Mutational analysis of a minibinder against a Paenibacillus DUF1854 domain-containing protein

The target was a DUF1854 domain-containing protein from Paenibacillus, with the sequence MMVARREVWAQDQSLRLYRNGRGELEAEKNRETIGKVRLVLTFPVTKPEGYVSVRSALDQEVHFILSLDELDKKSQSAAREELQRSYLIPEILKIMGIKRRGRNWLWEVETTYGRISFRIDQPQESIDFLSENDYTIKDTEGRRYVLRDVTRLDKQSKLYWNKIN

The starting minibinder had the sequence MLSEEEAERLRRELRERAEKLIREMDAVAEEVKGRNEELYKGFKAFVNYVRNLLRDYEFEDPEDFARFVNRLRELLEPMRAEA

Predicted structure:
Amino acid sequence: MMVARREVWAQDQSLRLYRNGRGELEAEKNRETIGKVRLVLTFPVTKPEGYVSVRSALDQEVHFILSLDELDKKSQSAAREELQRSYLIPEILKIMGIKRRGRNWLWEVETTYGRISFRIDQPQESIDFLSENDYTIKDTEGRRYVLRDVTRLDKQSKLYWNKIN
Amino acid sequence: MLSEEEAERLRRELRERAEKLIREMDAVAEEVKGRNEELYKGFKAFVNYVRNLLRDYEFEDPEDFARFVNRLRELLEPMRAEA
């Protein structure tokens, strides 16, 4: 959080997020029901736990969340679940193999959402630095994958990573 | 330990730096417009949030303001990476 004080930000009431009987995300702010909302991330890959625009059914922003940790625990759960449904970005946990296939490179990986295979064109153009030891990989179909903290990869995965990076 | 005049001069310099960073971030947002409308909305939401914060919030302590500006600087590269 920037240096702005919590008292300034929580001036009237806190935001509450919850699911209604249809499984839709709804919001309450200042003890008033806003109704159905959706969540929009600024940094869906690099900083998925904050900087969230809460938008009404009319696509008007009703609240901006700097960090999900600022919400009560039930609201945090609801927000994280909704964001996961909206911004499913596989995190690569293990590199099982990288093989040259013609002009493409075939990656076989284990991710937070299971084992996935994808192709990239040129590693230099498809792998982007995010921060510290984090990278994104963009496949030939435009889908994105994230490597968080490559220093924590197992030995086999590091060998594959170091070979192409 | 800063005089009132020194603190005010520093706040003006920090405001200029923040405004430049916000313009750079807004330019990044415009790069994705038409390509990825959801990402564009997220980028614009953040840019607008920071503009409103800079306009409305009083950074009396220049050190607090400097930390805010430095945080903005740190977010520029992540934003470019998202684009």

All structures and effects on binding described here were computed, and none was measured in an experiment.

The first trial introduced E38Q+A45V into helix 2 of the starting design, the initial template, and predicted binding was much weaker. Binder E38 had formed a salt bridge with target R38, and binder A45 had rested against target F64. The variant could not be placed on the target with confidence. Glutamine removes the charge and valine adds branched bulk close to the helix backbone, but neither mutation could be singled out as the cause.

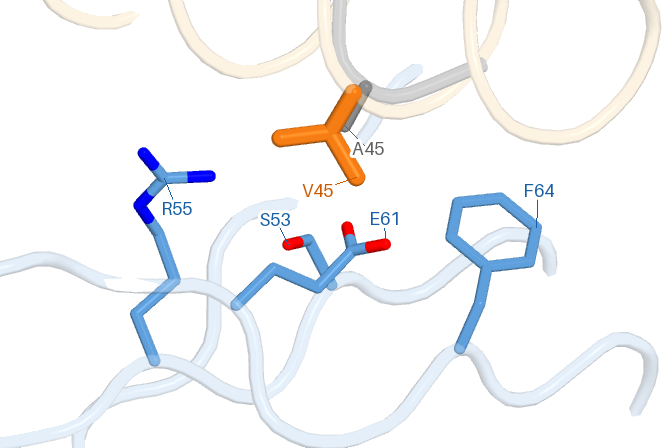
A45V overlaid on the template pose near target S53, R55, E61 and F64, with the old side chain in gray, the new one in orange and target residues in blue. These views use one predicted model apiece and draw its polar contacts as dashes; only those that persist from model to model count as bonds in the text.

In the second trial, E38D+Y49N, also in helix 2, ranked far lower than the template. No reliable binding mode emerged. Aspartate keeps the charge that paired with target R38 but has a shorter reach. Binder Y49 had lain against target W9, F64 and L66, a hydrophobic patch that a small, polar asparagine would probably cover poorly, although the two effects were not separated.

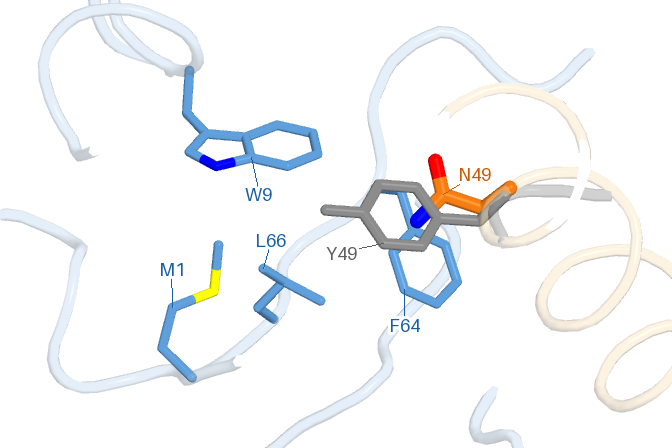
Y49N overlaid on the template pose, with target M1, W9, F64 and L66.

The third trial, D64Q in helix 3, was predicted to be very harmful. Binder D64 had formed a salt bridge with R5 in a loop near the target's N-terminus, and the variant's placement was uncertain. As this was a single mutation, it suggested that a neutral amide is a poor replacement for the carboxylate here.

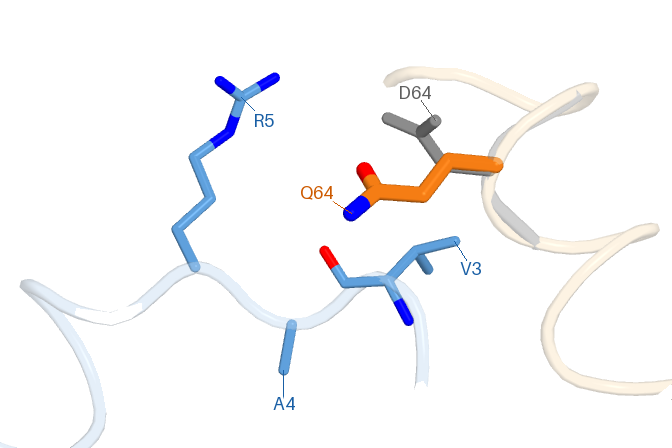
D64Q overlaid on the template pose, with target V3, A4 and R5.

With F43D+M79F in the fourth trial, predicted affinity fell. Binder F43 in helix 2 had contacted target T42, while binder M79 in helix 3 had contacted target F43. The binder adopted a different pose in which neither new residue touched the target consistently. Burying an aspartate is costly, and a rigid ring may not fit where a flexible methionine did, so either mutation could have been responsible.

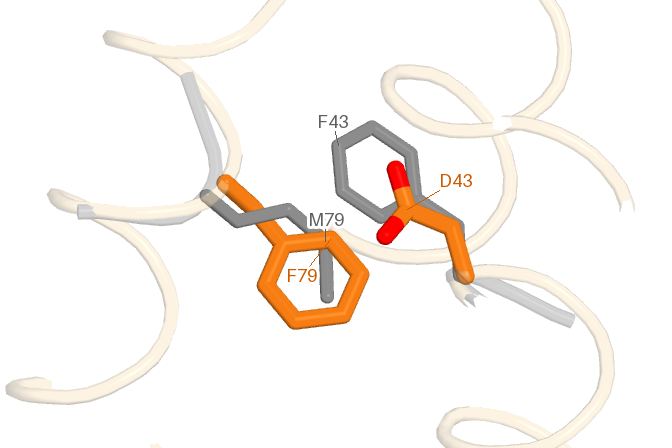
F43D+M79F, with the old binder overlaid on the variant's pose and no target residue close enough to draw.

The fifth trial, A81N near the end of helix 3, ranked higher than the template. Binder A81 had made a backbone hydrogen bond to target R144, whereas N81 had no persistent partner. Elsewhere, binder K41 came to lie against target R55, despite their like charges. These contacts did not readily explain the gain. The A81N variant became the template.

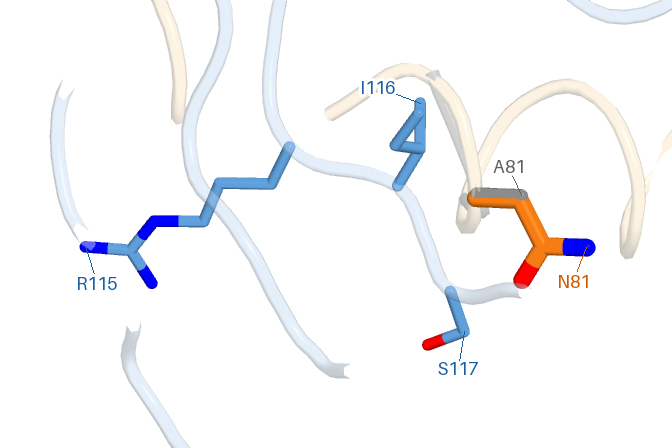
A81N, with the old binder overlaid on the variant's pose and target R115, I116 and S117 drawn.

Predicted binding was far weaker after P78E in the sixth trial. Binder P78, in helix 3, had sat against target F43 and K47, and the variant could not be docked convincingly. A glutamate might have been expected to pair with the lysine. The outcome suggested instead that the compact, nonpolar proline ring, or the shape it gives the helix, suited this site better.

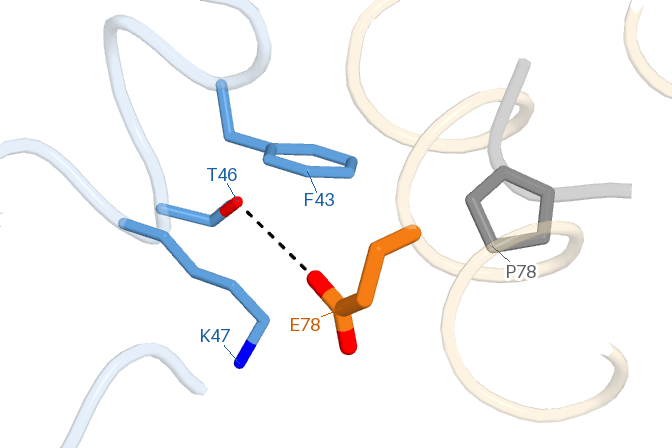
P78E, with target F43, T46 and K47.

In the seventh trial, E37R in helix 2 caused a large fall in predicted affinity. Neither side chain made a lasting contact with the target, and the only contact change was that binder K41 was no longer near the like charge of target R55. That did not account for the loss. One possibility is that the charge reversal was unfavorable at longer range, since this part of the helix faces target R38 and R55.

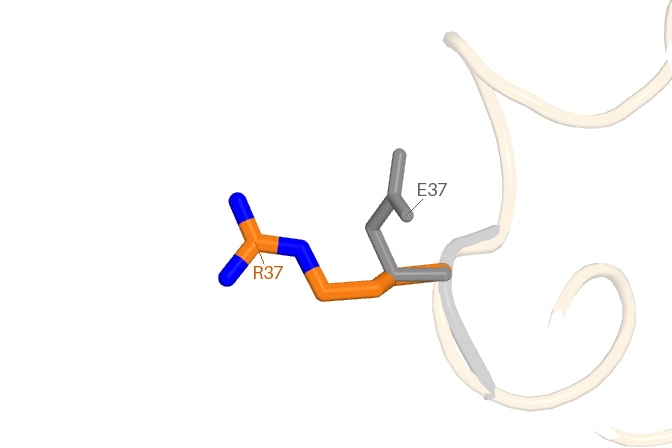
E37R, with the old binder overlaid on the variant's pose and no target residue close enough to draw.

The eighth trial tested Y49F, which ranked far lower. In the current template, binder Y49 lay against target F64 and L66. In the variant the pose shifted and F49 had no regular contact with the target. Phenylalanine lacks only the hydroxyl of tyrosine, so that group may help to position the ring, although no hydrogen bond from it to the target was identified.

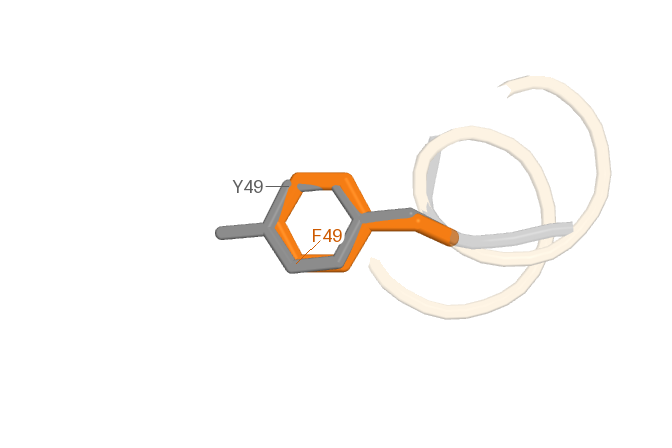
Y49F, with the old binder overlaid on the variant's pose and no target residue close enough to draw.

The combination Y49F+D64Q, in the ninth trial, was predicted to be strongly harmful. The pose shifted again, but here F49 retained the contacts with target F64 and L66. Binder D64, which only grazed target V8 in this template, gave way to a glutamine that hydrogen-bonded to target E7, and binder K41 lost its proximity to target R55. A retained aromatic contact and a new hydrogen bond therefore did not rescue two mutations that had each ranked far lower alone.

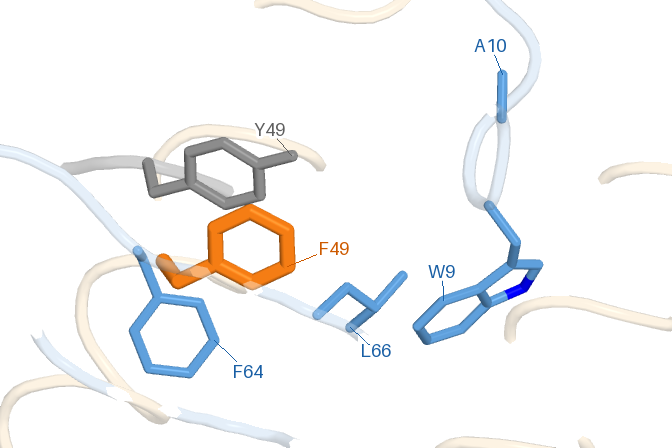
Y49F, with target W9, A10, F64 and L66.

The tenth trial combined two loop mutations, N36D+Y57A, and predicted affinity fell sharply. The model gave no dependable pose. Binder N36 had made no sustained contact, whereas binder Y57 had covered target V8. Loss of that aromatic cover is the more direct explanation, but a contribution from the new charge at position 36 could not be excluded.

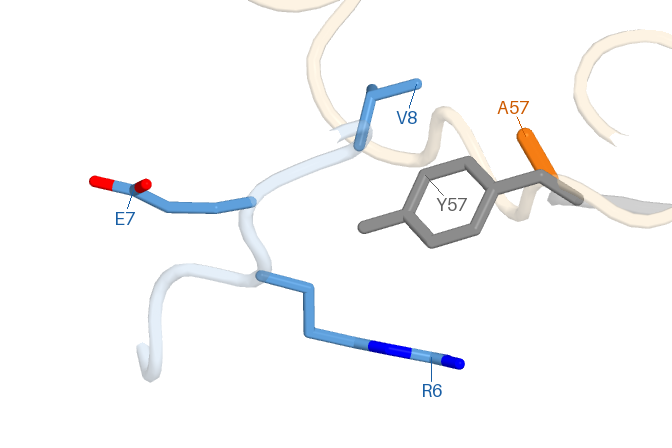
Y57A overlaid on the template pose, with target R6, E7 and V8.

M1G+P78E, the eleventh trial, gave much weaker predicted binding. The binder's N-terminal M1 had not engaged the target, while P78 had supplied the contacts with target F43 and K47. The complex was again poorly defined. Since P78E alone had behaved in the same way, it was probably sufficient to explain the result.

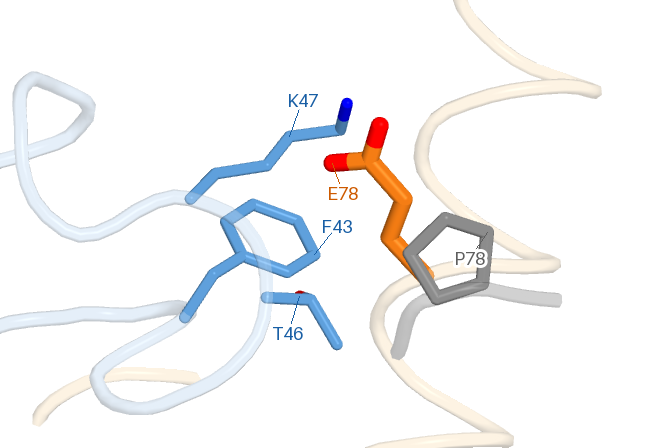
P78E overlaid on the template pose, with target F43, T46 and K47.

In the twelfth trial, A7E+F43Y ranked far below the template. Binder A7 in helix 1 lay outside the interface, binder F43 had touched target T42, and the variant had no well-defined position on the target. Together with the fourth trial, this hinted that binder position 43 tolerates polar groups poorly, though both substitutions there were accompanied by another mutation.

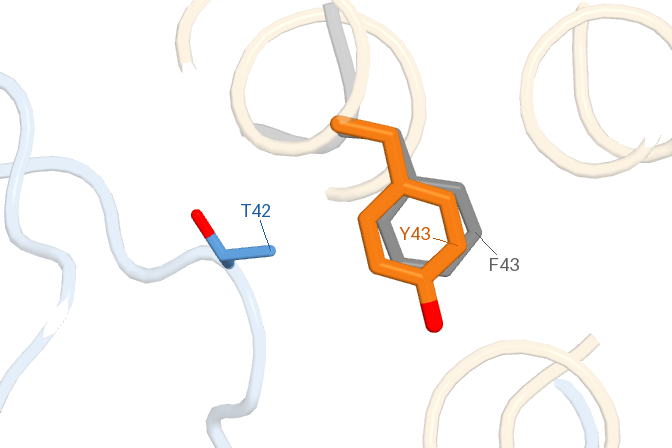
F43Y overlaid on the template pose, with target T42.

The thirteenth trial, R35Y+R80Y, was predicted to be highly harmful. Neither binder R35, in a loop, nor binder R80, in helix 3, had made a stable contact with the target, yet the variant's binding mode was unresolved. The contacts offered no explanation, although exchanging two charged residues for aromatic ones might have affected the binder's own structure.

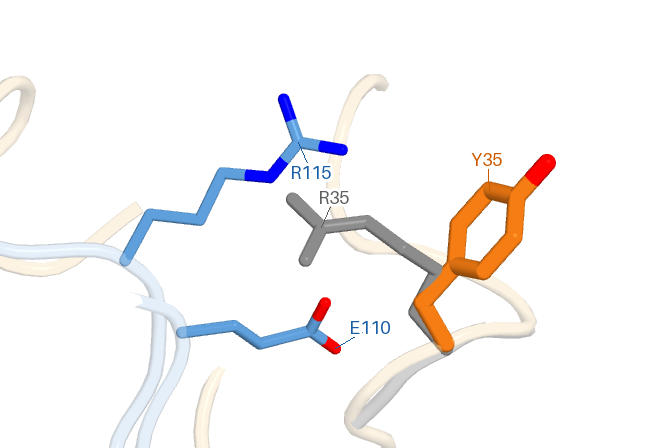
R35Y overlaid on the template pose, with target E110 and R115.

Predicted affinity rose in the fourteenth trial, with E38N+F46L in helix 2. The salt bridge from binder E38 to target R38 became a hydrogen bond from N38. Binder F46 had contacted target W9, T42, Y51 and F64, and L46 kept the last three while exchanging W9 for target F43. Binder R71 also gained a hydrogen bond to target Y51. The smaller leucine may have let the helices settle more closely, but the gain could not be assigned to either mutation. The result did show that a charge at binder position 38 was dispensable in this context. Both mutations joined A81N in the template.

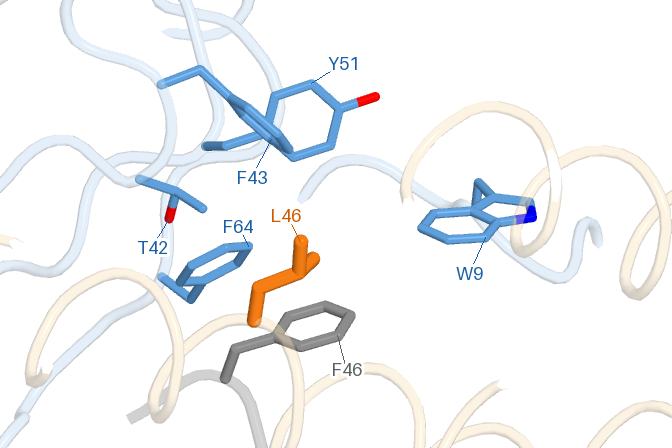
F46L, with target W9, T42, F43, Y51 and F64.

The fifteenth trial applied E37R to this new template, and it ranked lower, by a smaller margin than in the seventh trial. Once more, neither side chain engaged the target directly, so the contacts left the result unexplained. The mutation was not retained.

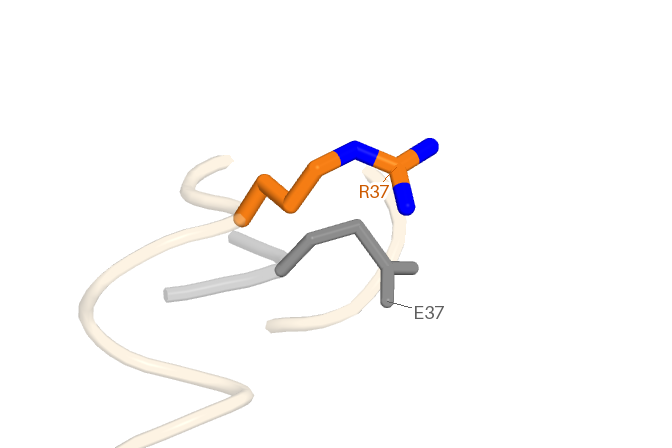
E37R, with no target residue close enough to draw.

The best design overall carried E38N+F46L+A81N. It ranked far higher than the starting design and had a confidently predicted interface. Its sequence was MLSEEEAERLRRELRERAEKLIREMDAVAEEVKGRNENLYKGFKALVNYVRNLLRDYEFEDPEDFARFVNRLRELLEPMRNEA

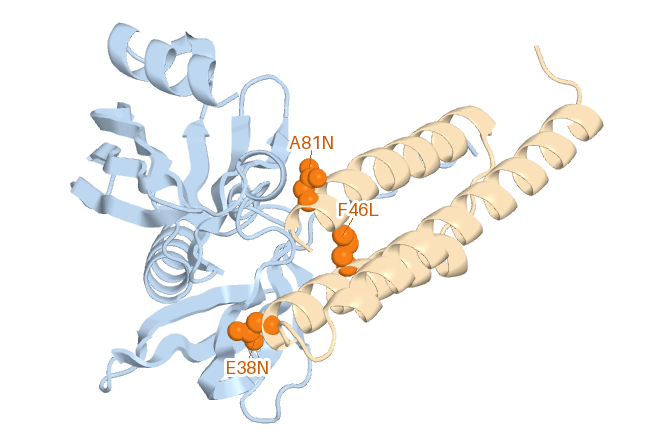
The final complex, with the target in pale blue, the binder in pale orange and the side chains that differ from the start as orange spheres.

Taken together, the predictions favor a binder that lays largely nonpolar faces of helices 2 and 3 across the target. Binder L46 meets target T42, F43, Y51 and F64, with small A45 beside F64 and G42 hydrogen-bonding through its backbone to T42. Binder Y49 covers target W9, F64 and L66, and tyrosine is preferred there even to phenylalanine. Binder V50, L53, Y57, F59 and F68 surround target V8 and W9, while L75, P78 and M79 gather around target F43, and L39 and F43 meet target P44 and T42, respectively. Many of these positions were never varied, so their roles rest on the modelled structure alone.

Around this core, the predictions favor complementary polar groups: binder D64 for target R5, N38 for R38, K41 for D59, R71 for Y51, and E82 for the V45–T46 loop. Asparagine is preferred to alanine at binder position 81, for no evident contact-based reason. The predictions argue against Y49F, D64Q, P78E and E37R, each of which was unfavorable alone. On the weaker evidence of paired mutations, they also discourage polar groups at binder position 43, added bulk at 45 or 79, loss of the aromatic ring at 57, and tyrosines in place of the arginines at 35 and 80.